User: I have two sequences here. The target is a Fido domain-containing protein from a Methanoregula species, possibly just one domain of it: MGTPHAGYAAEDPPCAINSGFMSCRCVPVQAAWGGAVMQDVSLELIVNIHRNVLADSQADLRIVSEGNLHQLVFQANLTDNPFSRAALVFWSLCAYPAFREGNRRTAHRLAEKILDSAGCRVDLPCPDVRALVQGIDAFTVEPEDVERAFRRSASLVS
The starting design is an 86-residue minibinder: GKERYKDEFAKFIRSFLKLSPDFTPSISSIDADNMSFEELAELLEEFISSPEVIKKYAKRQGIKVSDNPDKYLERRKKFFLRFIKR

Modelled complex:
Amino acid sequence: MGTPHAGYAAEDPPCAINSGFMSCRCVPVQAAWGGAVMQDVSLELIVNIHRNVLADSQADLRIVSEGNLHQLVFQANLTDNPFSRAALVFWSLCAYPAFREGNRRTAHRLAEKILDSAGCRVDLPCPDVRALVQGIDAFTVEPEDVERAFRRSASLVS
Amino acid sequence: GKERYKDEFAKFIRSFLKLSPDFTPSISSIDADNMSFEELAELLEEFISSPEVIKKYAKRQGIKVSDNPDKYLERRKKFFLRFIKR
């Protein structure tokens, strides 16, 4: 009996490849991350983002692993900078899904939210985001690799 | 500032205990809400010393372990330990 992995099957690809693959051009951004407030991660934040990425769909919003969410919150809030935090939440939710559907889109949007809250802009094209997810699935991408990708992309935009 | 995060860690440990009923830890008392961070960390290390515990945990949550279960288990063990030790 195969355990259904509905969240995994329903969430391909991670960027959503929606009709407009638009990252919002950000609005006013704080100058340096060192002066910005870093976004704390909470269960409420994650669940709100998850609901938003699945808005206007008939998607199943169920949480299938509260344990994975608690681990994500605990470990993310131990990080000390927004790039490490964004990379860790992205990696963790992709590696250890917590929702029936929308894990990868939630991971991507949560990472963007953390960086945006810190005044950092990251414009990583959808193919590059997909490559990170594929590498996580293939055990070749670690959280540090995700962080390097985010930092490299931020430098190019700033 | 670990106190707030200790509560979340305790909730995570409770998830392990709930989904691993056959696990018998070596410490004599398990009250995750009243255990120190160090006690919770020792308990987690004991959990993950057996691949079967992690495999059962993932199965009981309804999460596919992966097409490569040995790599999945090793990665998950390493990730659990990443933030317990200094």
Where does the binder sit?

Expert: Mostly on a helical surface of the target running from Gly67 to Leu78, with Phe74 near its middle. Leu88, Trp91, Ser92 and Tyr96 form a second patch, and Phe139 and Glu142 lie in loops at the edge. The binder covers the first patch with helix 1 (Tyr5, Glu8, Phe9, Phe12) and the rest largely with helix 4 (Tyr72 to Phe83). The structures are computed models, and each change in binding is likewise a prediction, not a measurement. Whether any of these designs really binds is unknown.

User: Start with helix 1. Does glutamate 8 to histidine give this binder better affinity for the target than the starting design has?

Expert: Yes, better predicted affinity, so it becomes the template. Glu8 hydrogen-bonds to the target's His70 and touches Val73 and Phe74. His8 keeps all of that and adds Leu43. A likely reason is that histidine sheds glutamate's negative charge beside these nonpolar side chains.

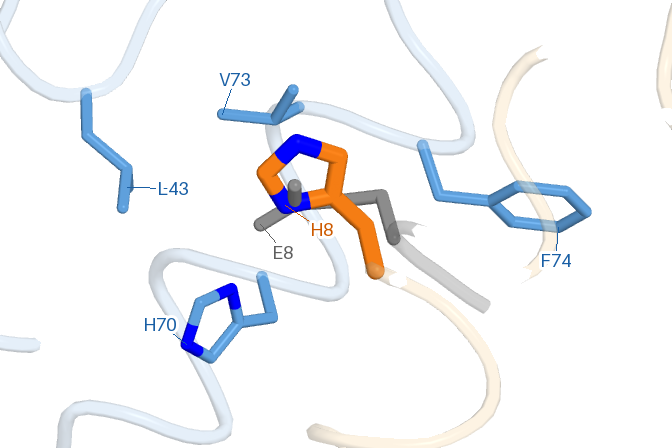
Glutamate 8 to histidine, with the old side chain in gray, the new one in orange, and target residues Leu43, His70, Val73 and Phe74 in blue. These views use one predicted model apiece and draw its polar contacts as dashes; the discussion ignores those that don't recur across predictions.

User: Next, a pair on that template: tyrosine 5 to arginine with tyrosine 72 to glutamate. Good idea or bad idea for binding?

Expert: Bad idea; predicted binding drops sharply, and the template stays. In helix 1, Tyr5 hydrogen-bonds to the target's Asp40 and touches Phe74 and Asn77; Arg5 touches Phe74 and Leu78 instead. In helix 4, Tyr72 lies against Tyr96 and Phe139, and Glu72 keeps only Phe139. Putting charge in place of two aromatic rings probably hurts, but this round can't say which substitution matters more.

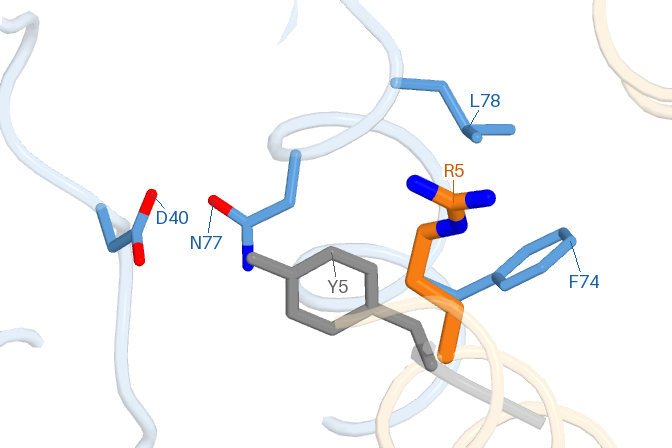
Tyrosine 5 to arginine, shown with target residues Asp40, Phe74, Asn77 and Leu78.

User: How does phenylalanine 79 to tryptophan, in the middle of helix 4, change binding to the target?

Expert: It leaves predicted binding about as it is, so the template stands. Phe79 already reaches the target's Gln75, Leu88, Trp91, Tyr96 and Pro143. Trp79 keeps them, adds Gln71 and hydrogen-bonds to Gln75. Meanwhile the neighboring Phe80 loses Phe74 and Gln75, which may offset the gain.

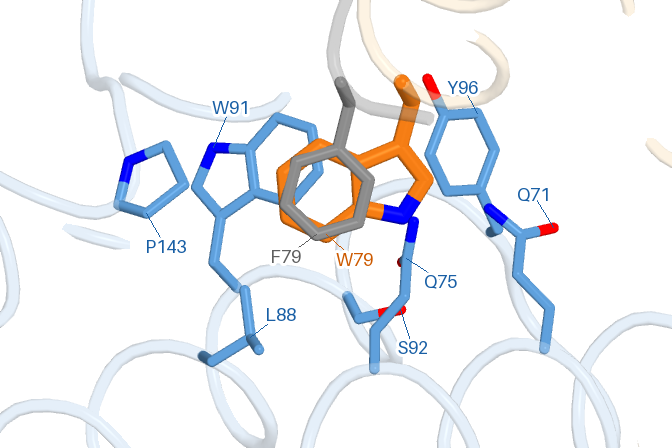
Phenylalanine 79 to tryptophan, shown with target residues Gln71, Gln75, Leu88, Trp91, Ser92, Tyr96 and Pro143.

User: How would lysine 64 to aspartate plus arginine 76 to phenylalanine change the interaction?

Expert: The pair is predicted to strengthen it, and both substitutions enter the template. Residue 64, in a loop, has no steady target contact before or after. Arg76, in helix 4, hydrogen-bonds to the target's Asn68 and Gln71 and lies against Tyr96; Phe76 gives up the hydrogen bonds and keeps Tyr96. Perhaps an uncharged ring suits Tyr96 better, though the two substitutions aren't separated here.

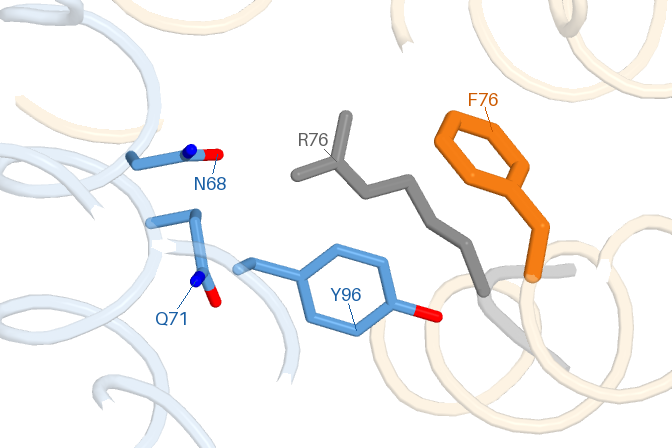
Arginine 76 to phenylalanine, shown with target residues Asn68, Gln71 and Tyr96.

User: Consider tyrosine 57 to glutamine together with phenylalanine 83 to leucine. Does the pair raise, lower or preserve binding?

Expert: Preserves it, by the prediction, so the template doesn't change. Tyr57, in helix 3, loses its hydrogen bond to the target's Asn68 when it becomes glutamine. Leu83, near the end of helix 4, touches the same Gln71, Phe74 and Gln75 as Phe83 did. Both are nonpolar, which may be enough at that spot. Since the two were changed together, a small loss at one could be hidden by a small gain at the other.

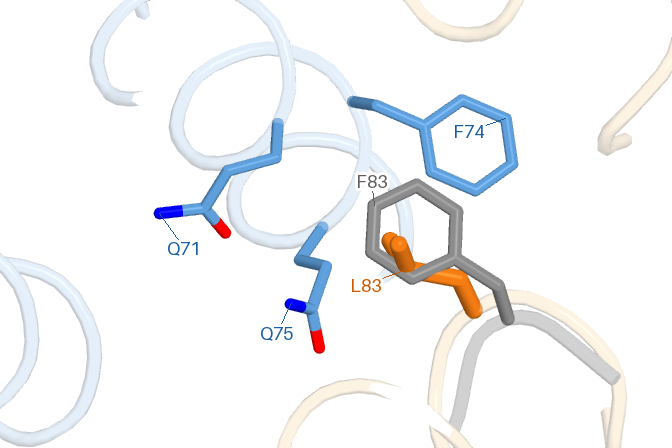
Phenylalanine 83 to leucine, shown with target residues Gln71, Phe74 and Gln75.

User: Do phenylalanine 9 to alanine and phenylalanine 76 to lysine improve complementarity at the interface?

Expert: No, predicted binding worsens, and the template is kept. Ala9 still touches the target's Phe74, but with far less side chain than Phe9 has. Lys76 gains hydrogen bonds to Asn68 and Gln71 and still touches Tyr96. Those new polar contacts evidently don't rescue the pair. The lost bulk at 9 is one plausible cause, but the round doesn't isolate it.

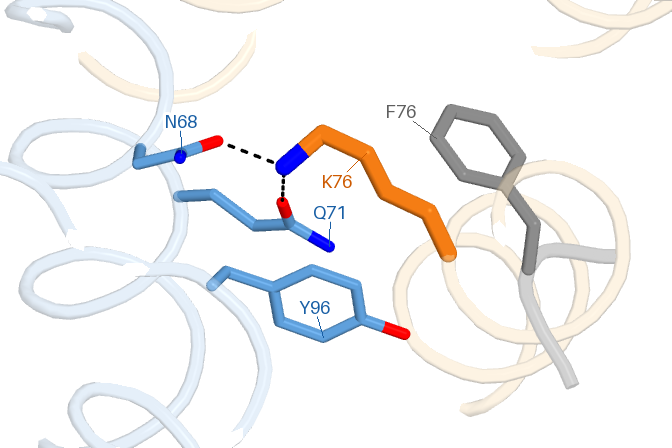
Phenylalanine 76 to lysine, shown with target residues Asn68, Gln71 and Tyr96.

User: Does phenylalanine 12 to leucine give better affinity than the template has?

Expert: No, poorer predicted affinity, so Phe12 stays. Both side chains, one helical turn or so beyond Phe9, touch the target's Gly67 and Gln71. The contact list therefore doesn't explain the drop; the loss of the flat aromatic ring might.

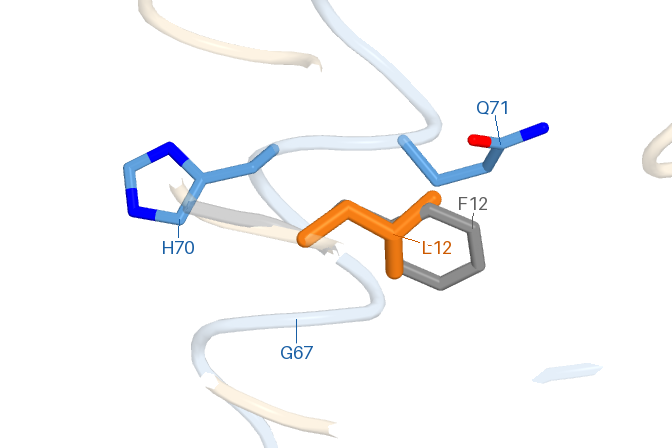
Phenylalanine 12 to leucine, shown with target residues Gly67, His70 and Gln71.

User: Tyrosine 72 to lysine, on its own: good idea or bad idea?

Expert: Bad idea; predicted binding falls by a large margin, and the template holds. Tyr72 bridges the target's Tyr96 and Phe139, while Lys72 reaches only Phe139. A charged, flexible chain is probably a poor replacement for a ring between two aromatic residues. Here the substitution stands alone, so the loss belongs to position 72.

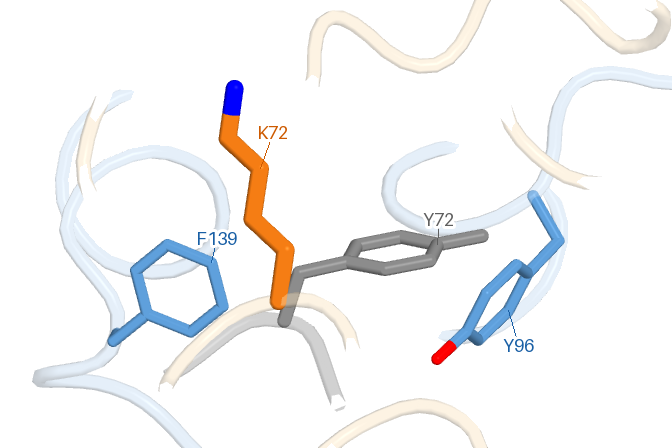
Tyrosine 72 to lysine, shown with target residues Tyr96 and Phe139.

User: How does serine 15 to tyrosine, at the far end of helix 1, change binding?

Expert: It erodes it, according to the prediction, and the template keeps Ser15. The serine lies at the margin, only just meeting the target's Gly67. Tyr15 makes fuller contact with that glycine, yet the result is worse. Perhaps there is little room for the added bulk.

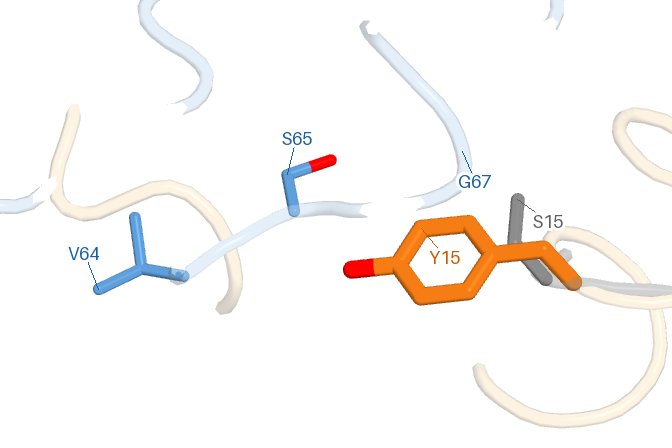
Serine 15 to tyrosine, shown with target residues Val64, Ser65 and Gly67.

User: How would arginine 82 to phenylalanine plus phenylalanine 83 to proline change the interaction?

Expert: The prediction is that they strengthen it, and both join the template. That isn't obvious from the contacts at these positions: Arg82 loses a salt bridge with the target's Glu144, and Phe83 loses Gln71, Phe74 and Gln75. Neither new residue has a steady contact. Elsewhere, binder Lys2 gains Phe74, Tyr57 gains Tyr96 and Gln61 gains Pro97. Whether those shifts account for the improvement is unclear, as is each substitution's share.

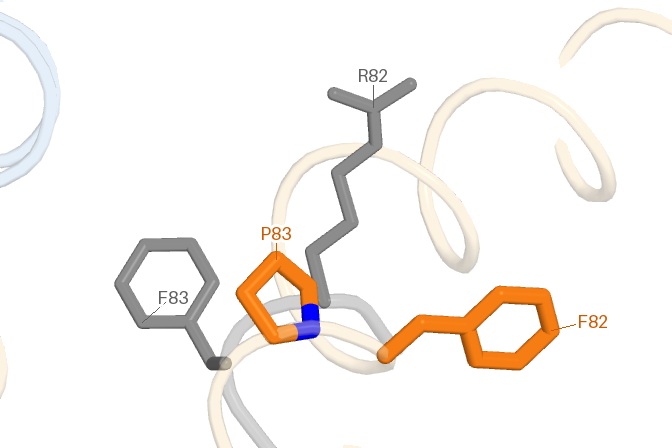
Arginine 82 to phenylalanine and phenylalanine 83 to proline, with the old binder laid onto the new pose and no target residue close enough to draw.

User: Consider phenylalanine 9 to tyrosine with phenylalanine 79 to tryptophan. Raise, lower or preserve?

Expert: Lowers it, and the predicted loss is large, so the template remains. Phe9 touches the target's Phe74; Tyr9 leaves it and just grazes Gln71. Trp79 keeps Phe79's contacts and adds Gln71. Tryptophan 79 was roughly neutral on an earlier template, which casts suspicion on the polar hydroxyl at 9, but this pair alone doesn't settle it.

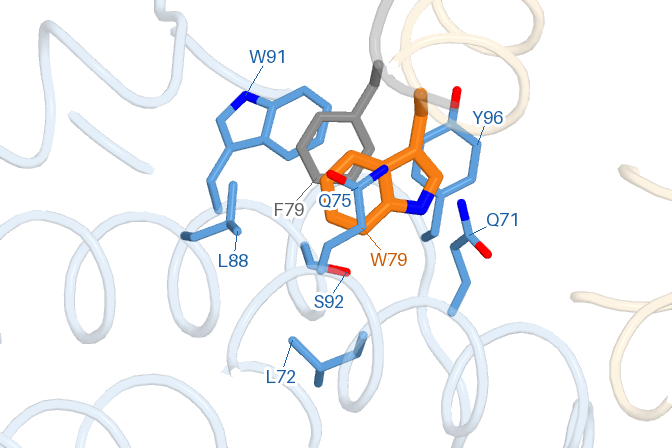
Phenylalanine 79 to tryptophan, shown with target residues Gln71, Leu72, Gln75, Leu88, Trp91, Ser92 and Tyr96.

User: Does alanine 58 to leucine, again with phenylalanine 79 to tryptophan, improve complementarity?

Expert: No, predicted binding worsens, and the template is unchanged. Ala58, in helix 3, has no steady target contact, whereas Leu58 reaches Tyr96. Trp79 has the same contacts as Phe79. Nearby, Tyr57 loses Tyr96 and Gln61 loses Pro97, so the larger leucine may be crowding its neighbors. The pairing leaves that unproven.

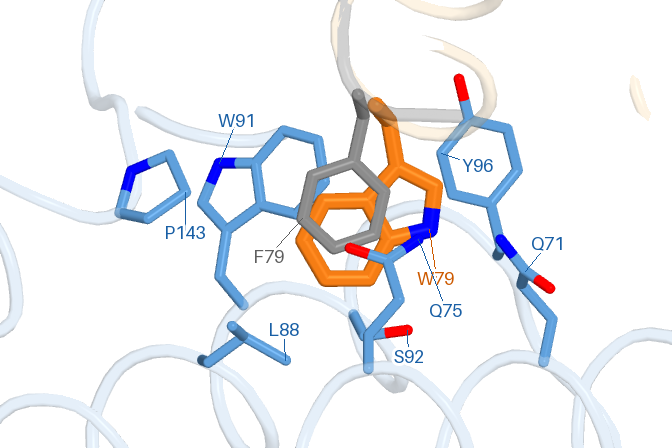
Phenylalanine 79 to tryptophan, alongside alanine 58 to leucine, shown with target residues Gln71, Gln75, Leu88, Trp91, Ser92, Tyr96 and Pro143.

User: Does asparagine 34 to lysine give better affinity than the template has?

Expert: No, about equal predicted affinity, so the template stays put. Residue 34 is in a loop without a steady target contact, and lysine doesn't create one. With nothing touching the target, little change is expected.

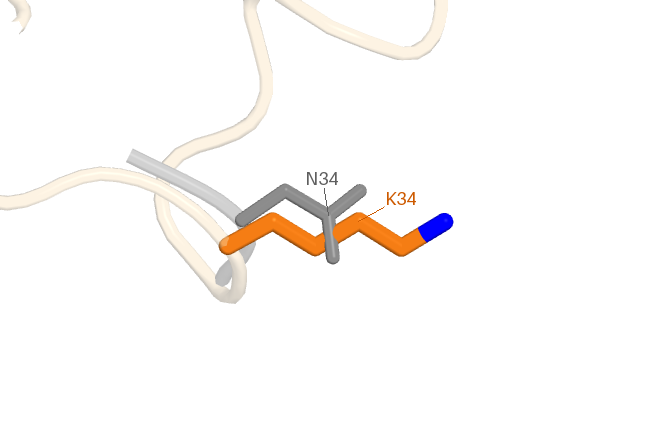
Asparagine 34 to lysine, with no target residue close enough to draw.

User: And phenylalanine 9 to tyrosine by itself: good idea or bad?

Expert: Bad idea; predicted binding drops heavily, and Phe9 remains in the template. Tyr9 still touches the target's Phe74 and even adds Gln71, so a simple contact tally doesn't explain the loss. The likely cost is placing a polar hydroxyl where a purely nonpolar ring sat. This time no other substitution shares the blame.

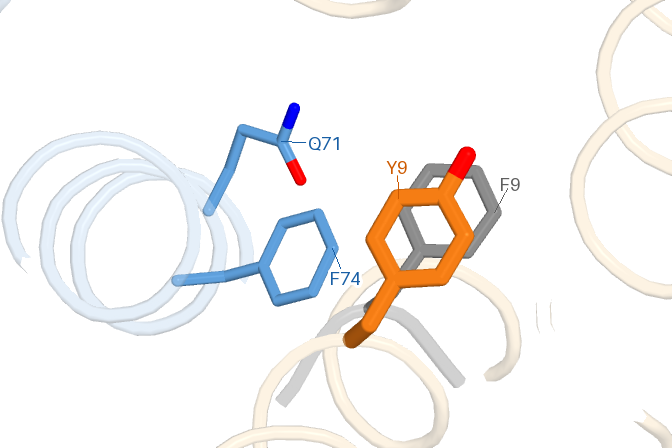
Phenylalanine 9 to tyrosine, shown with target residues Gln71 and Phe74.

User: How does tyrosine 5 to leucine change binding?

Expert: It erodes it badly, in the prediction, and the template keeps Tyr5. The tyrosine touches the target's Phe74 and Asn77; Leu5 holds Phe74 but trades Asn77 for Leu78, and binder Lys2 lets go of both Phe74 and Leu78. Leucine is nonpolar but has no aromatic ring, which may be what this spot misses.

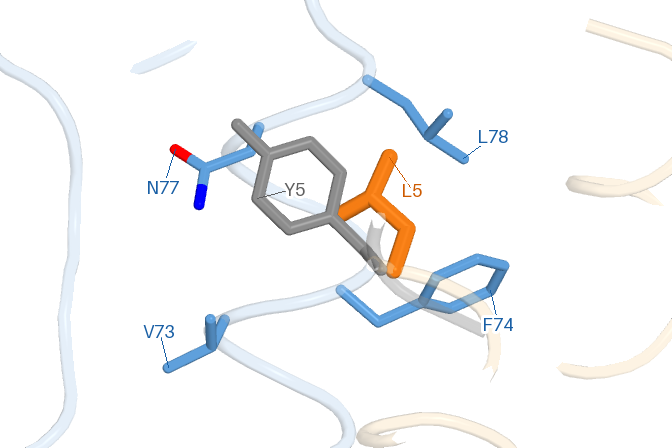
Tyrosine 5 to leucine, shown with target residues Val73, Phe74, Asn77 and Leu78.

User: How would phenylalanine 80 to leucine change the interaction?

Expert: It would weaken it greatly, by the prediction, so the template is retained. Phe80, in helix 4, spans the target's Gln71 and Tyr96. Leu80 keeps Gln71 and loses Tyr96, probably because it is smaller and lacks the ring.

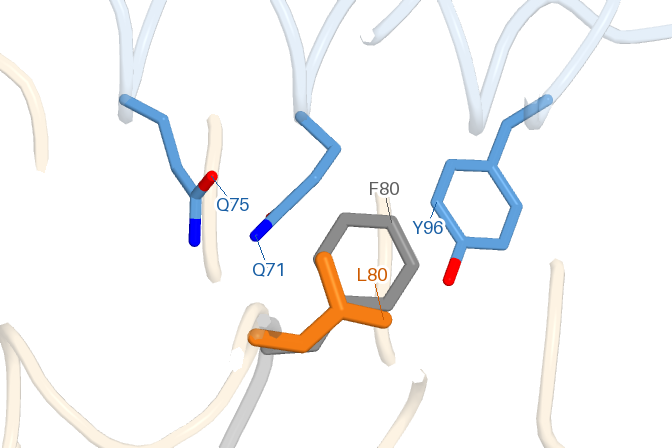
Phenylalanine 80 to leucine, shown with target residues Gln71, Gln75 and Tyr96.

User: Consider phenylalanine 79 to serine. Does it raise, lower or preserve binding?

Expert: Preserves it, roughly, in the prediction, and the template stands. That is surprising, since Ser79 gives up Leu88, Trp91 and Ser92. It keeps the backbone hydrogen bond to the target's Gln75, still touches Tyr96 and now hydrogen-bonds to it. Those polar links may compensate, but the contacts don't fully explain so mild an effect.

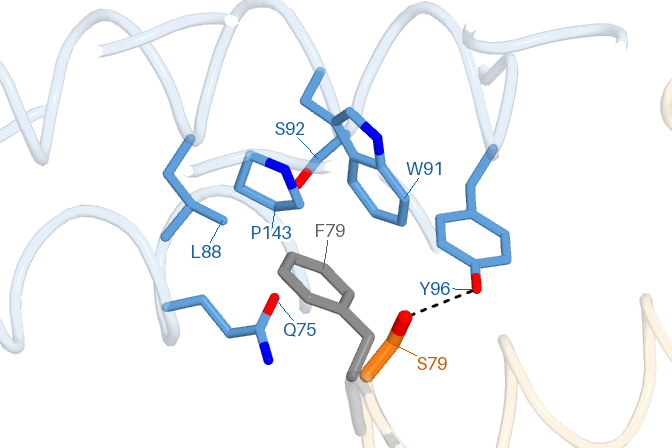
Phenylalanine 79 to serine, shown with target residues Gln75, Leu88, Trp91, Ser92, Tyr96 and Pro143.

User: So which design comes out best?

Expert: The template from the arginine 82 and phenylalanine 83 round. It carries His8, Asp64, Phe76, Phe82 and Pro83, and is predicted to bind far better than the starting design: GKERYKDHFAKFIRSFLKLSPDFTPSISSIDADNMSFEELAELLEEFISSPEVIKKYAKRQGIDVSDNPDKYLERFKKFFLFPIKR

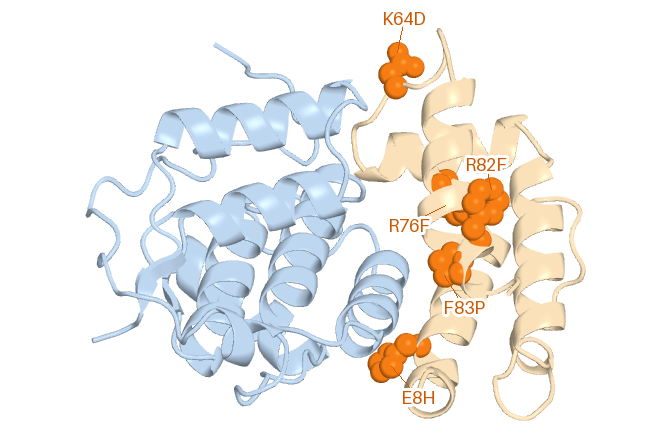
The whole complex, with the target in pale blue, the binder in pale orange, and the side chains that differ from the start as orange spheres.

User: What does this target want from a binder?

Expert: The predictions favor aromatic side chains at a few exact places. On helix 1, keep tyrosine at 5 and phenylalanine at 9 and 12, facing the target's Phe74 and Gln71 region; even adding a hydroxyl at 9 is costly. Histidine at 8 suits His70 and its nonpolar neighbors better than glutamate. On helix 4, keep Tyr72 against Tyr96 and Phe139, and Phe80 against Gln71 and Tyr96. Phenylalanine at 76 looks favorable, though it was only tested alongside other substitutions.

Position 79 is more forgiving: tryptophan and serine both hold binding about level when tried alone, despite its many contacts. Phe82 and Pro83 help as a pair, for reasons the contacts leave open.

Avoid charge at 72, leucine at 5, 12 or 80, and tyrosine at 15. Be wary of charge at 5 and added bulk at 58, where the evidence comes from paired substitutions. Above all, don't judge by contact count alone: several substitutions keep or gain contacts and are still predicted to bind worse.